# Redesigning a nanobody against a DUF3768 protein

The target is a DUF3768 domain-containing protein from Pseudomonadota: MGFDDEVDAARRRLEAALAVKDEPFDDLAALQALLPRIQAKIQSRRLTFQLGGDDDETSIEIVHVERDEALGFIFADDGEYVFESNHEEFFDDFVDEDADSFTLRLYETLRSDLPKYEVETKG

The starting nanobody is: QVQLVESGGGLVQAGGSLRLSCAASGFTFNVWRMEWYRQAPGKEREGVASIRKLGHGTRYADSVKGRFTISRDNAKNTVYLQMNSLKPEDTAVYYCNVSYMISLSSREDYWGQGTQVTVSA

Co-folded model of the target and the binder:
Amino acid sequence: MGFDDEVDAARRRLEAALAVKDEPFDDLAALQALLPRIQAKIQSRRLTFQLGGDDDETSIEIVHVERDEALGFIFADDGEYVFESNHEEFFDDFVDEDADSFTLRLYETLRSDLPKYEVETKG
Amino acid sequence: QVQLVESGGGLVQAGGSLRLSCAASGFTFNVWRMEWYRQAPGKEREGVASIRKLGHGTRYADSVKGRFTISRDNAKNTVYLQMNSLKPEDTAVYYCNVSYMISLSSREDYWGQGTQVTVSA
């Protein structure tokens, strides 16, 4: 293999490595994958989880069925999952980069704090 | 009631900088998003930048990326827009907007009165 052929091959390998190495985090795909995990972990008559949002961004809405109220939102932000509460006096905000640990923490937060929300707001 | 008080506008030469502030009061509302919009004479109002309550999810119009930075001070419920490398085409009235959910299918927006930014050549 000649010198120029070796240079061309090395360039192609570098171009391929660069194309694979820095693929952007896809916030929508991350939320689409997260939603069924949450739905499977948190099966409840009190709560529904649904994709929503506006033209600029997508979130998973956490809906209290009887109150017809969003308790909070989940979004993906460049490799992190974020829960933002609508009721900080009952549900803490949190962030996690791992989908499984995020889902577990959401489960524990809702399981622990939902009864207080339901009693004290009587909505 | 949510009230928005905007400040920091003015006249600046091209290449200069300004920092806008929008202080929201009535913070007992859960505010989902704080945003900046602008409207130049004879044009429709356009989104400039937005930020969620935890400081995540910043978004920028393509025309201002790399030059403008939105930030938020949650203790003061105040959003800032740092505007660097200003151009004459940035001349507009800049509006602060905050929004929160009333229900699953609706949200309510609150708007400031606007602050004039004028960038001279």

The site lies mainly on target strands between Gln50 and Val95, plus neighboring loops. It mixes acidic residues such as Glu57, Glu61 and Glu84 with nonpolar ones such as Phe73, Phe75 and Val82. Numbering runs sequentially along each chain, without an antibody scheme.

All structures and effects here are computed at a modelled interface, and none is measured. Each mutant is compared with the current lead, the best design up to that point. At first that is the starting nanobody, which the model cannot place reliably on the target.

1. The first mutant combines Lys53Tyr and Leu54Trp in the binder's CDR2 with Met101Tyr in CDR3. None of the old residues has a dependable contact. Is it predicted to bind more strongly or more weakly than the current lead? More weakly, though comparing two uncertain placements leaves room for doubt. The added aromatic rings do not settle the binder anywhere, and no single replacement can be blamed.

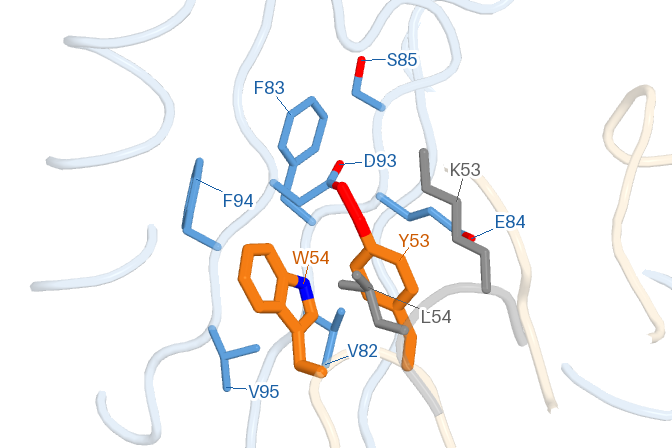
Leu54Trp and Lys53Tyr near target Val82, Glu84, Asp93 and Val95, with old side chains in gray, new ones in orange and target residues in blue. These views use one predicted model apiece and draw its polar contacts as dashes; some don't hold up in repeat predictions, and the text doesn't count them.

2. Arg52Tyr replaces a CDR2 arginine whose partners are still unknown. True or false: predicted binding changes very little? False, it deteriorates. The placement remains uncertain, so contacts cannot explain the result, but giving up a positive charge may be costly against an acidic surface.

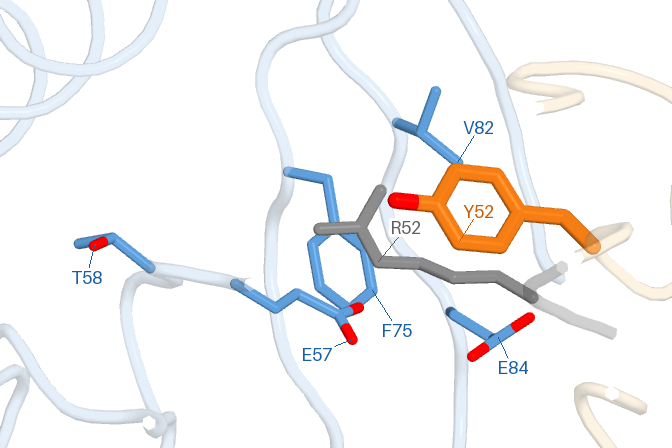
Arg52Tyr with target Glu57, Phe75, Val82 and Glu84.

3. Next come Arg52Trp, Lys53Arg and Leu104Pro together, all at binder positions without established contacts. Where should this mutant rank in predicted binding? Below the current lead, again with an unreliable placement. It removes the charge at 52, keeps the one at 53 and restricts the CDR3 backbone with proline, and these effects cannot be separated.

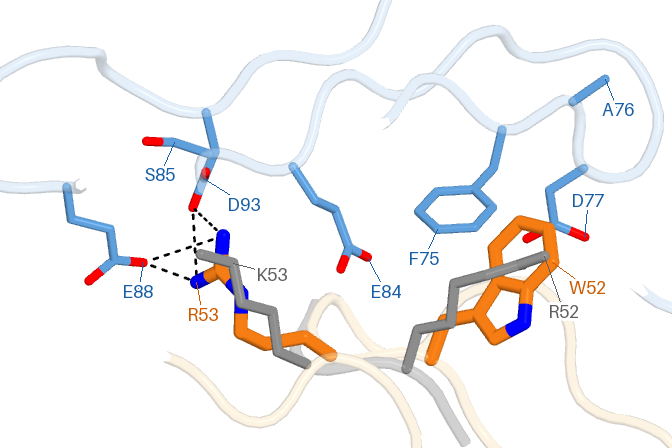
Lys53Arg and Arg52Trp with target Phe75, Asp77, Glu84, Glu88 and Asp93.

4. Arg107Met swaps a CDR3 arginine, also without a known partner, for a long neutral side chain. Does it strengthen predicted binding? No, binding is expected to weaken. Neither design docks convincingly, so the loss of attraction to the target's carboxylates is only a possible reason.

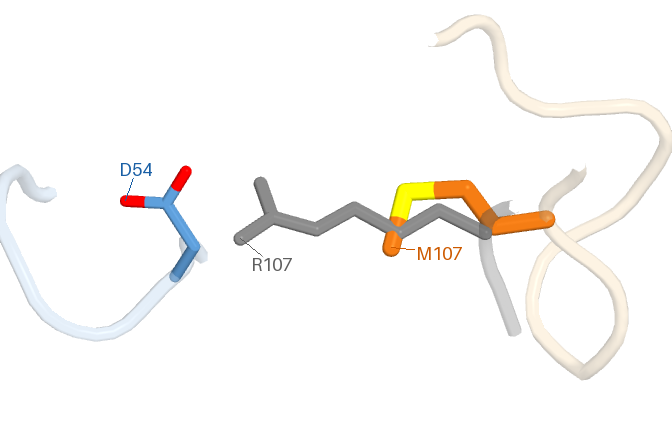
Arg107Met with target Asp54.

5. Arg52Gly removes the side chain altogether from the binder's position 52, whose contacts remain unresolved. Does the model see a stronger binder or a weaker one? A weaker one, with no trustworthy position on the target. Glycine gives up both charge and bulk and may loosen the loop, any of which could matter.

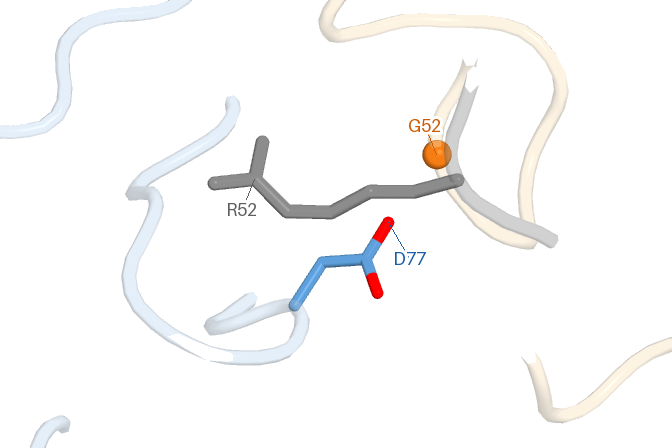
Arg52Gly with target Asp77, the old binder overlaid on the new pose.

6. Arg52Leu puts a medium-sized hydrophobic side chain in place of the same unassigned arginine. Is predicted binding left about where it was? No, it declines, and the docking is still doubtful. Aromatic, tiny and aliphatic replacements have now all fallen short here, which hints that arginine's charge matters more than its size.

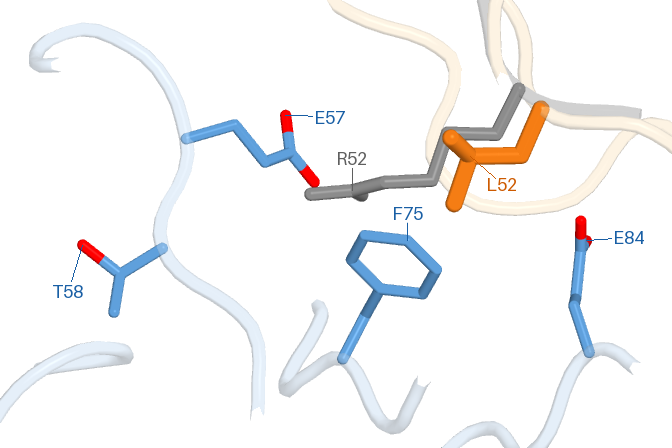
Arg52Leu with target Glu57, Phe75 and Glu84.

7. Lys53Tyr now appears alone, replacing a binder lysine with no defined contacts. How does the prediction rank it against the current lead? Lower, with the same uncertainty about placement. This replacement is therefore unfavorable in the model even without its companions from the first mutant, perhaps because it too removes a positive charge.

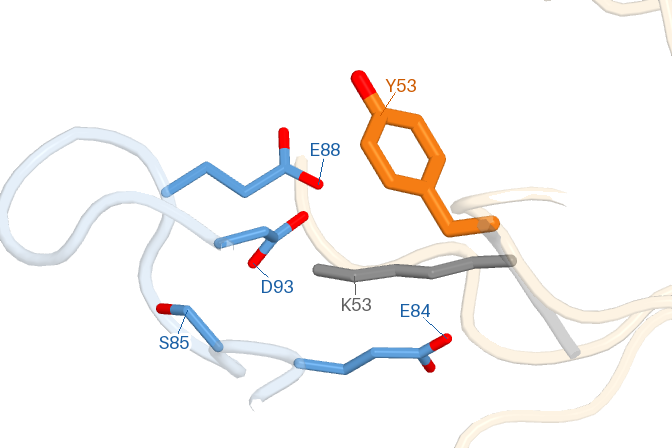
Lys53Tyr with target Glu84, Ser85, Glu88 and Asp93.

8. Ser103Arg exchanges a small CDR3 serine, which has no reliable contacts, for a long basic side chain. True or false: this strengthens predicted binding? True, and the binder now takes up a credible pose. Arg103 forms salt bridges with the target's Glu61 and Asp68, hydrogen-bonds to Gln50, and lies against Glu61, Val63 and Glu69. Arginine probably anchors the loop by reaching carboxylates that serine cannot. This mutant becomes the current lead.

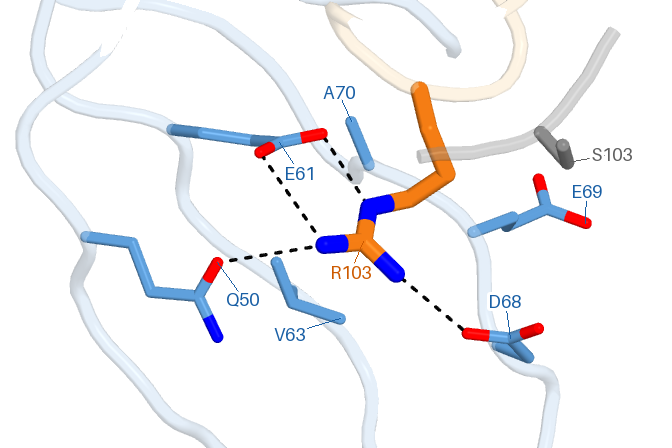
Ser103Arg with target Gln50, Glu61, Val63, Asp68 and Glu69.

9. Leu104His alters the next binder residue. The leucine rests against the target's Gly52, Glu61 and Phe73, and its backbone hydrogen-bonds to Glu61. Is the mutant expected to be a stronger or a weaker binder? A much stronger one. His104 keeps those contacts, touches Gly53, and hydrogen-bonds to both the side chain and backbone of target Ser59. Its ring seems to fill leucine's space while satisfying nearby polar groups. Elsewhere, binder Arg52 pairs with Asp77 and binder His56 engages Glu80 and Val95, while the binder's Lys53 lets go of Glu88 and its Ile102 leaves Glu69 and Ala70. The replacement is carried forward.

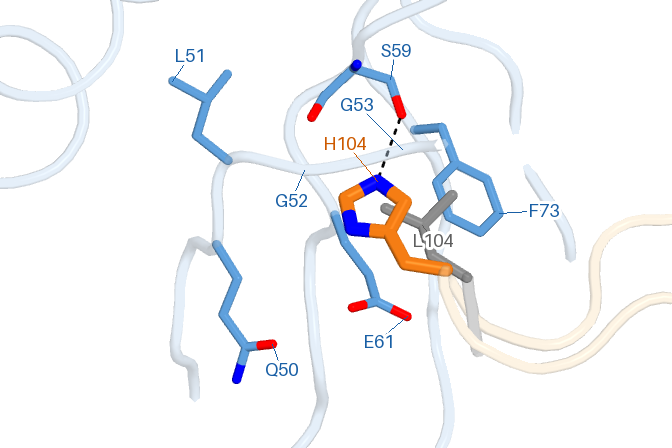
Leu104His with target Gly52, Gly53, Ser59, Glu61 and Phe73.

10. Phe29Arg, Asn30Gly and Val31Ser rewrite part of the binder's CDR1. Phe29 and Val31 have no consistent target contact, and Asn30 only grazes Asn86. True or false: modelled binding hardly changes? False, it improves, and the pose shifts. Arg29 lies along target Glu88 and forms a salt bridge with Glu89, while the Gly30 backbone hydrogen-bonds to Glu88. Ser31 sits against Phe73 and hydrogen-bonds to Glu84 and, through its backbone, to Asn86. In CDR2, Lys53 meets target Asp93, and His56 and Gly57 hydrogen-bond to Asp77 as Arg52 releases it. Bringing a nearly idle loop into the interface probably explains the gain, but the credit belongs to the group. All three replacements enter the current lead.

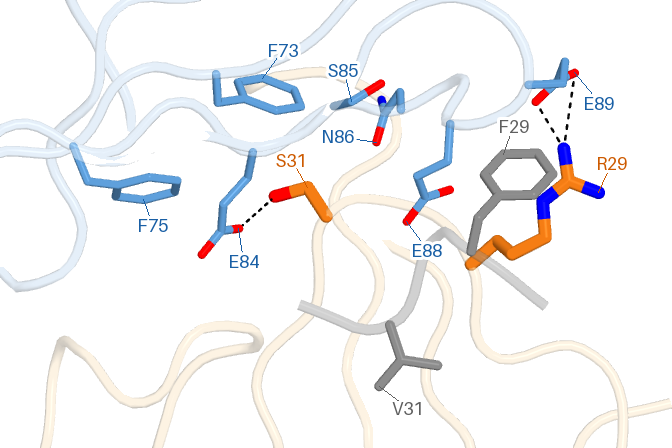
Val31Ser and Phe29Arg with target Phe73, Glu84, Asn86, Glu88 and Glu89, the old binder overlaid on the new pose.

11. Ser31Pro replaces the binder serine that touches Phe73 and hydrogen-bonds to Glu84 and Asn86. Where does this mutant rank in computed binding? Below the current lead. Pro31 keeps no lasting contact with the target. Binder Trp32 picks up Glu57 and Phe75, but Arg103 loses its hydrogen bond to the Asp68 backbone. Proline has neither a hydroxyl nor a backbone NH, so it likely cannot stand in for serine beside these polar partners.

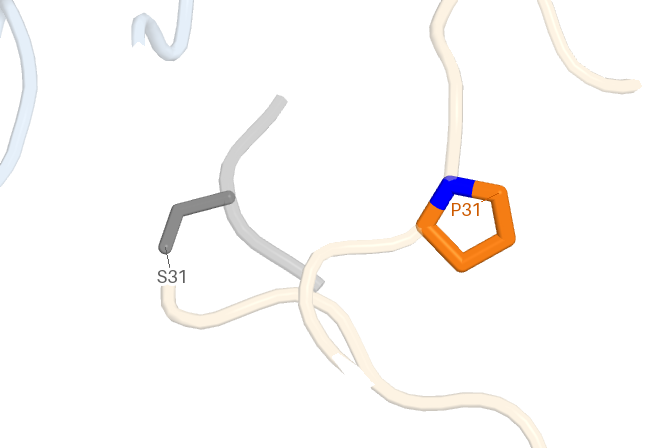
Ser31Pro, with the old binder overlaid on the new pose and no target residue near enough to draw.

12. Ile102Tyr enlarges a CDR3 residue whose contact is a backbone hydrogen bond to target Asn86. Does it strengthen predicted binding? No, binding is essentially unchanged. Tyr102 lacks that bond and only brushes Ala70, Phe73 and Asn86. The ring appears to be tolerated without finding a useful pocket, and the current lead keeps isoleucine.

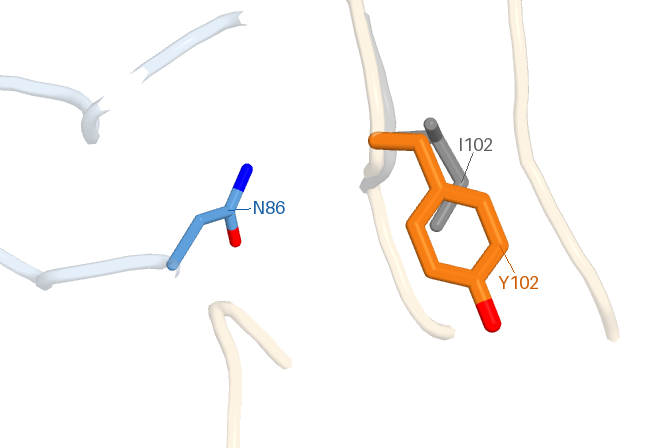
Ile102Tyr with target Asn86.

13. Arg29Tyr replaces the binder arginine that lies along Glu88 and pairs with Glu89. Is the predicted binding stronger or weaker? Neither, it is about equivalent. Tyr29 still rests against Glu88 but cannot form the salt bridge. That charge pair thus seems dispensable, perhaps because it is exposed to water. Arg29 stays.

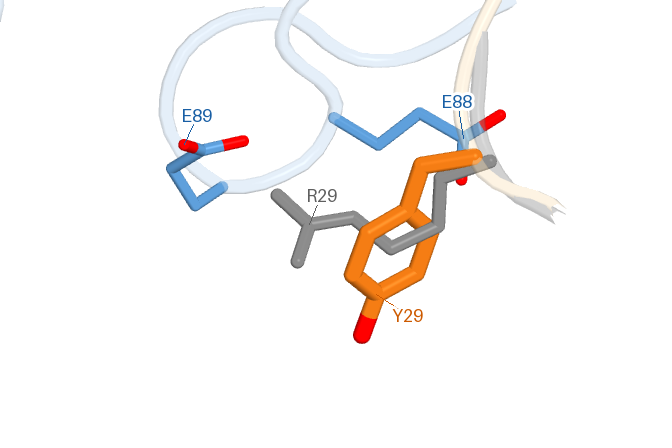
Arg29Tyr with target Glu88 and Glu89.

14. Arg52Glu reverses the charge of a binder residue that now forms salt bridges with target Glu57 and Glu84 and leans on Phe75 and Glu84. True or false: predicted binding changes very little? False, it deteriorates sharply. Glu52 touches Glu57 and puts its negative charge close to both glutamates. The binder's Gly30, Lys53 and His56 lose contacts with Glu88, Asp93 and Asp77, respectively. Binder Arg33 gains salt bridges to Asp54 and Asp56, but binder Glu35 also ends up near the like-charged Asp56. Attraction turning into repulsion is the likely cause, in keeping with the earlier neutral replacements at 52.

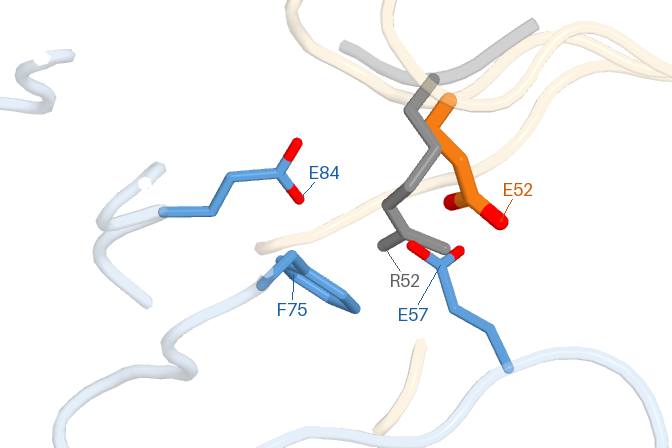
Arg52Glu with target Glu57, Phe75 and Glu84.

15. Ile102Thr puts a smaller, polar residue at the binder position whose backbone bonds to Asn86. How should it rank in predicted binding? Below the current lead. Thr102 loses that bond and makes only glancing contact with Glu61 and Phe73. Binder Arg103 gains contact with Glu69 and Ser105 a backbone bond to Glu61, but His56 leaves Glu80 and Val95, and Met101 loses its backbone bond to Asn86. Tyrosine gave up the bond at 102 without penalty, so that loss alone is a poor explanation. A bulkier side chain may help hold the loop in shape.

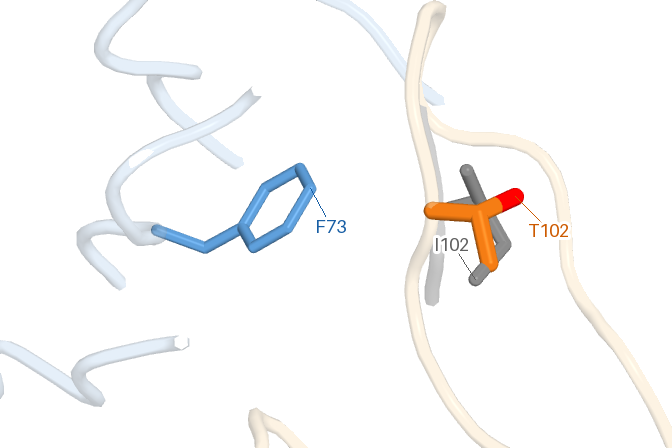
Ile102Thr with target Phe73, the old binder overlaid on the new pose.

The best design overall is the tenth mutant, carrying Phe29Arg, Asn30Gly, Val31Ser, Ser103Arg and Leu104His. It has a confidently modelled interface and is predicted to bind far better than the starting nanobody.

Its sequence is: QVQLVESGGGLVQAGGSLRLSCAASGFTRGSWRMEWYRQAPGKEREGVASIRKLGHGTRYADSVKGRFTISRDNAKNTVYLQMNSLKPEDTAVYYCNVSYMIRHSSREDYWGQGTQVTVSA

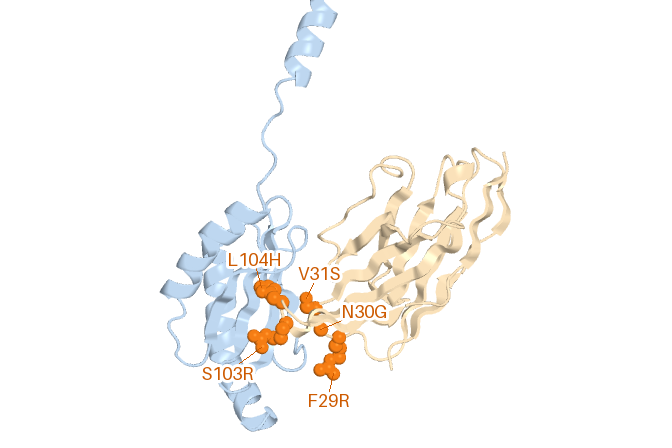
The final complex, with the target in pale blue, the binder in pale orange and side chains that differ from the start as orange spheres.

So what does this target want? The predictions favor positive charges placed beside its acidic clusters. Binder Arg103 serves Glu61 and Asp68, and Arg52 serves Glu57 and Glu84. In the final model, binder Lys53 also pairs with Glu88 and Asp93, and Arg107 with Asp54 and Glu57. Arg33 and Arg59 add salt bridges to Glu57 and Asp56, though neither was varied.

The predictions also favor side chains that combine close packing with hydrogen bonding: histidine at binder position 104, beside target Ser59 and Phe73, and serine at 31, beside Glu84 and Asn86. Binder Met101 covers Phe73 and Phe75, while Leu54 and His56 meet Val82, although their separate contributions are untested. There is more freedom at binder position 29, which accepts arginine or tyrosine, and at 102, which accepts isoleucine or tyrosine.

Above all, the models argue against an acidic residue at binder position 52. They also disfavor proline at 31, threonine at 102 and, with less certainty, neutral replacements for the basic residues at 52, 53 and 107.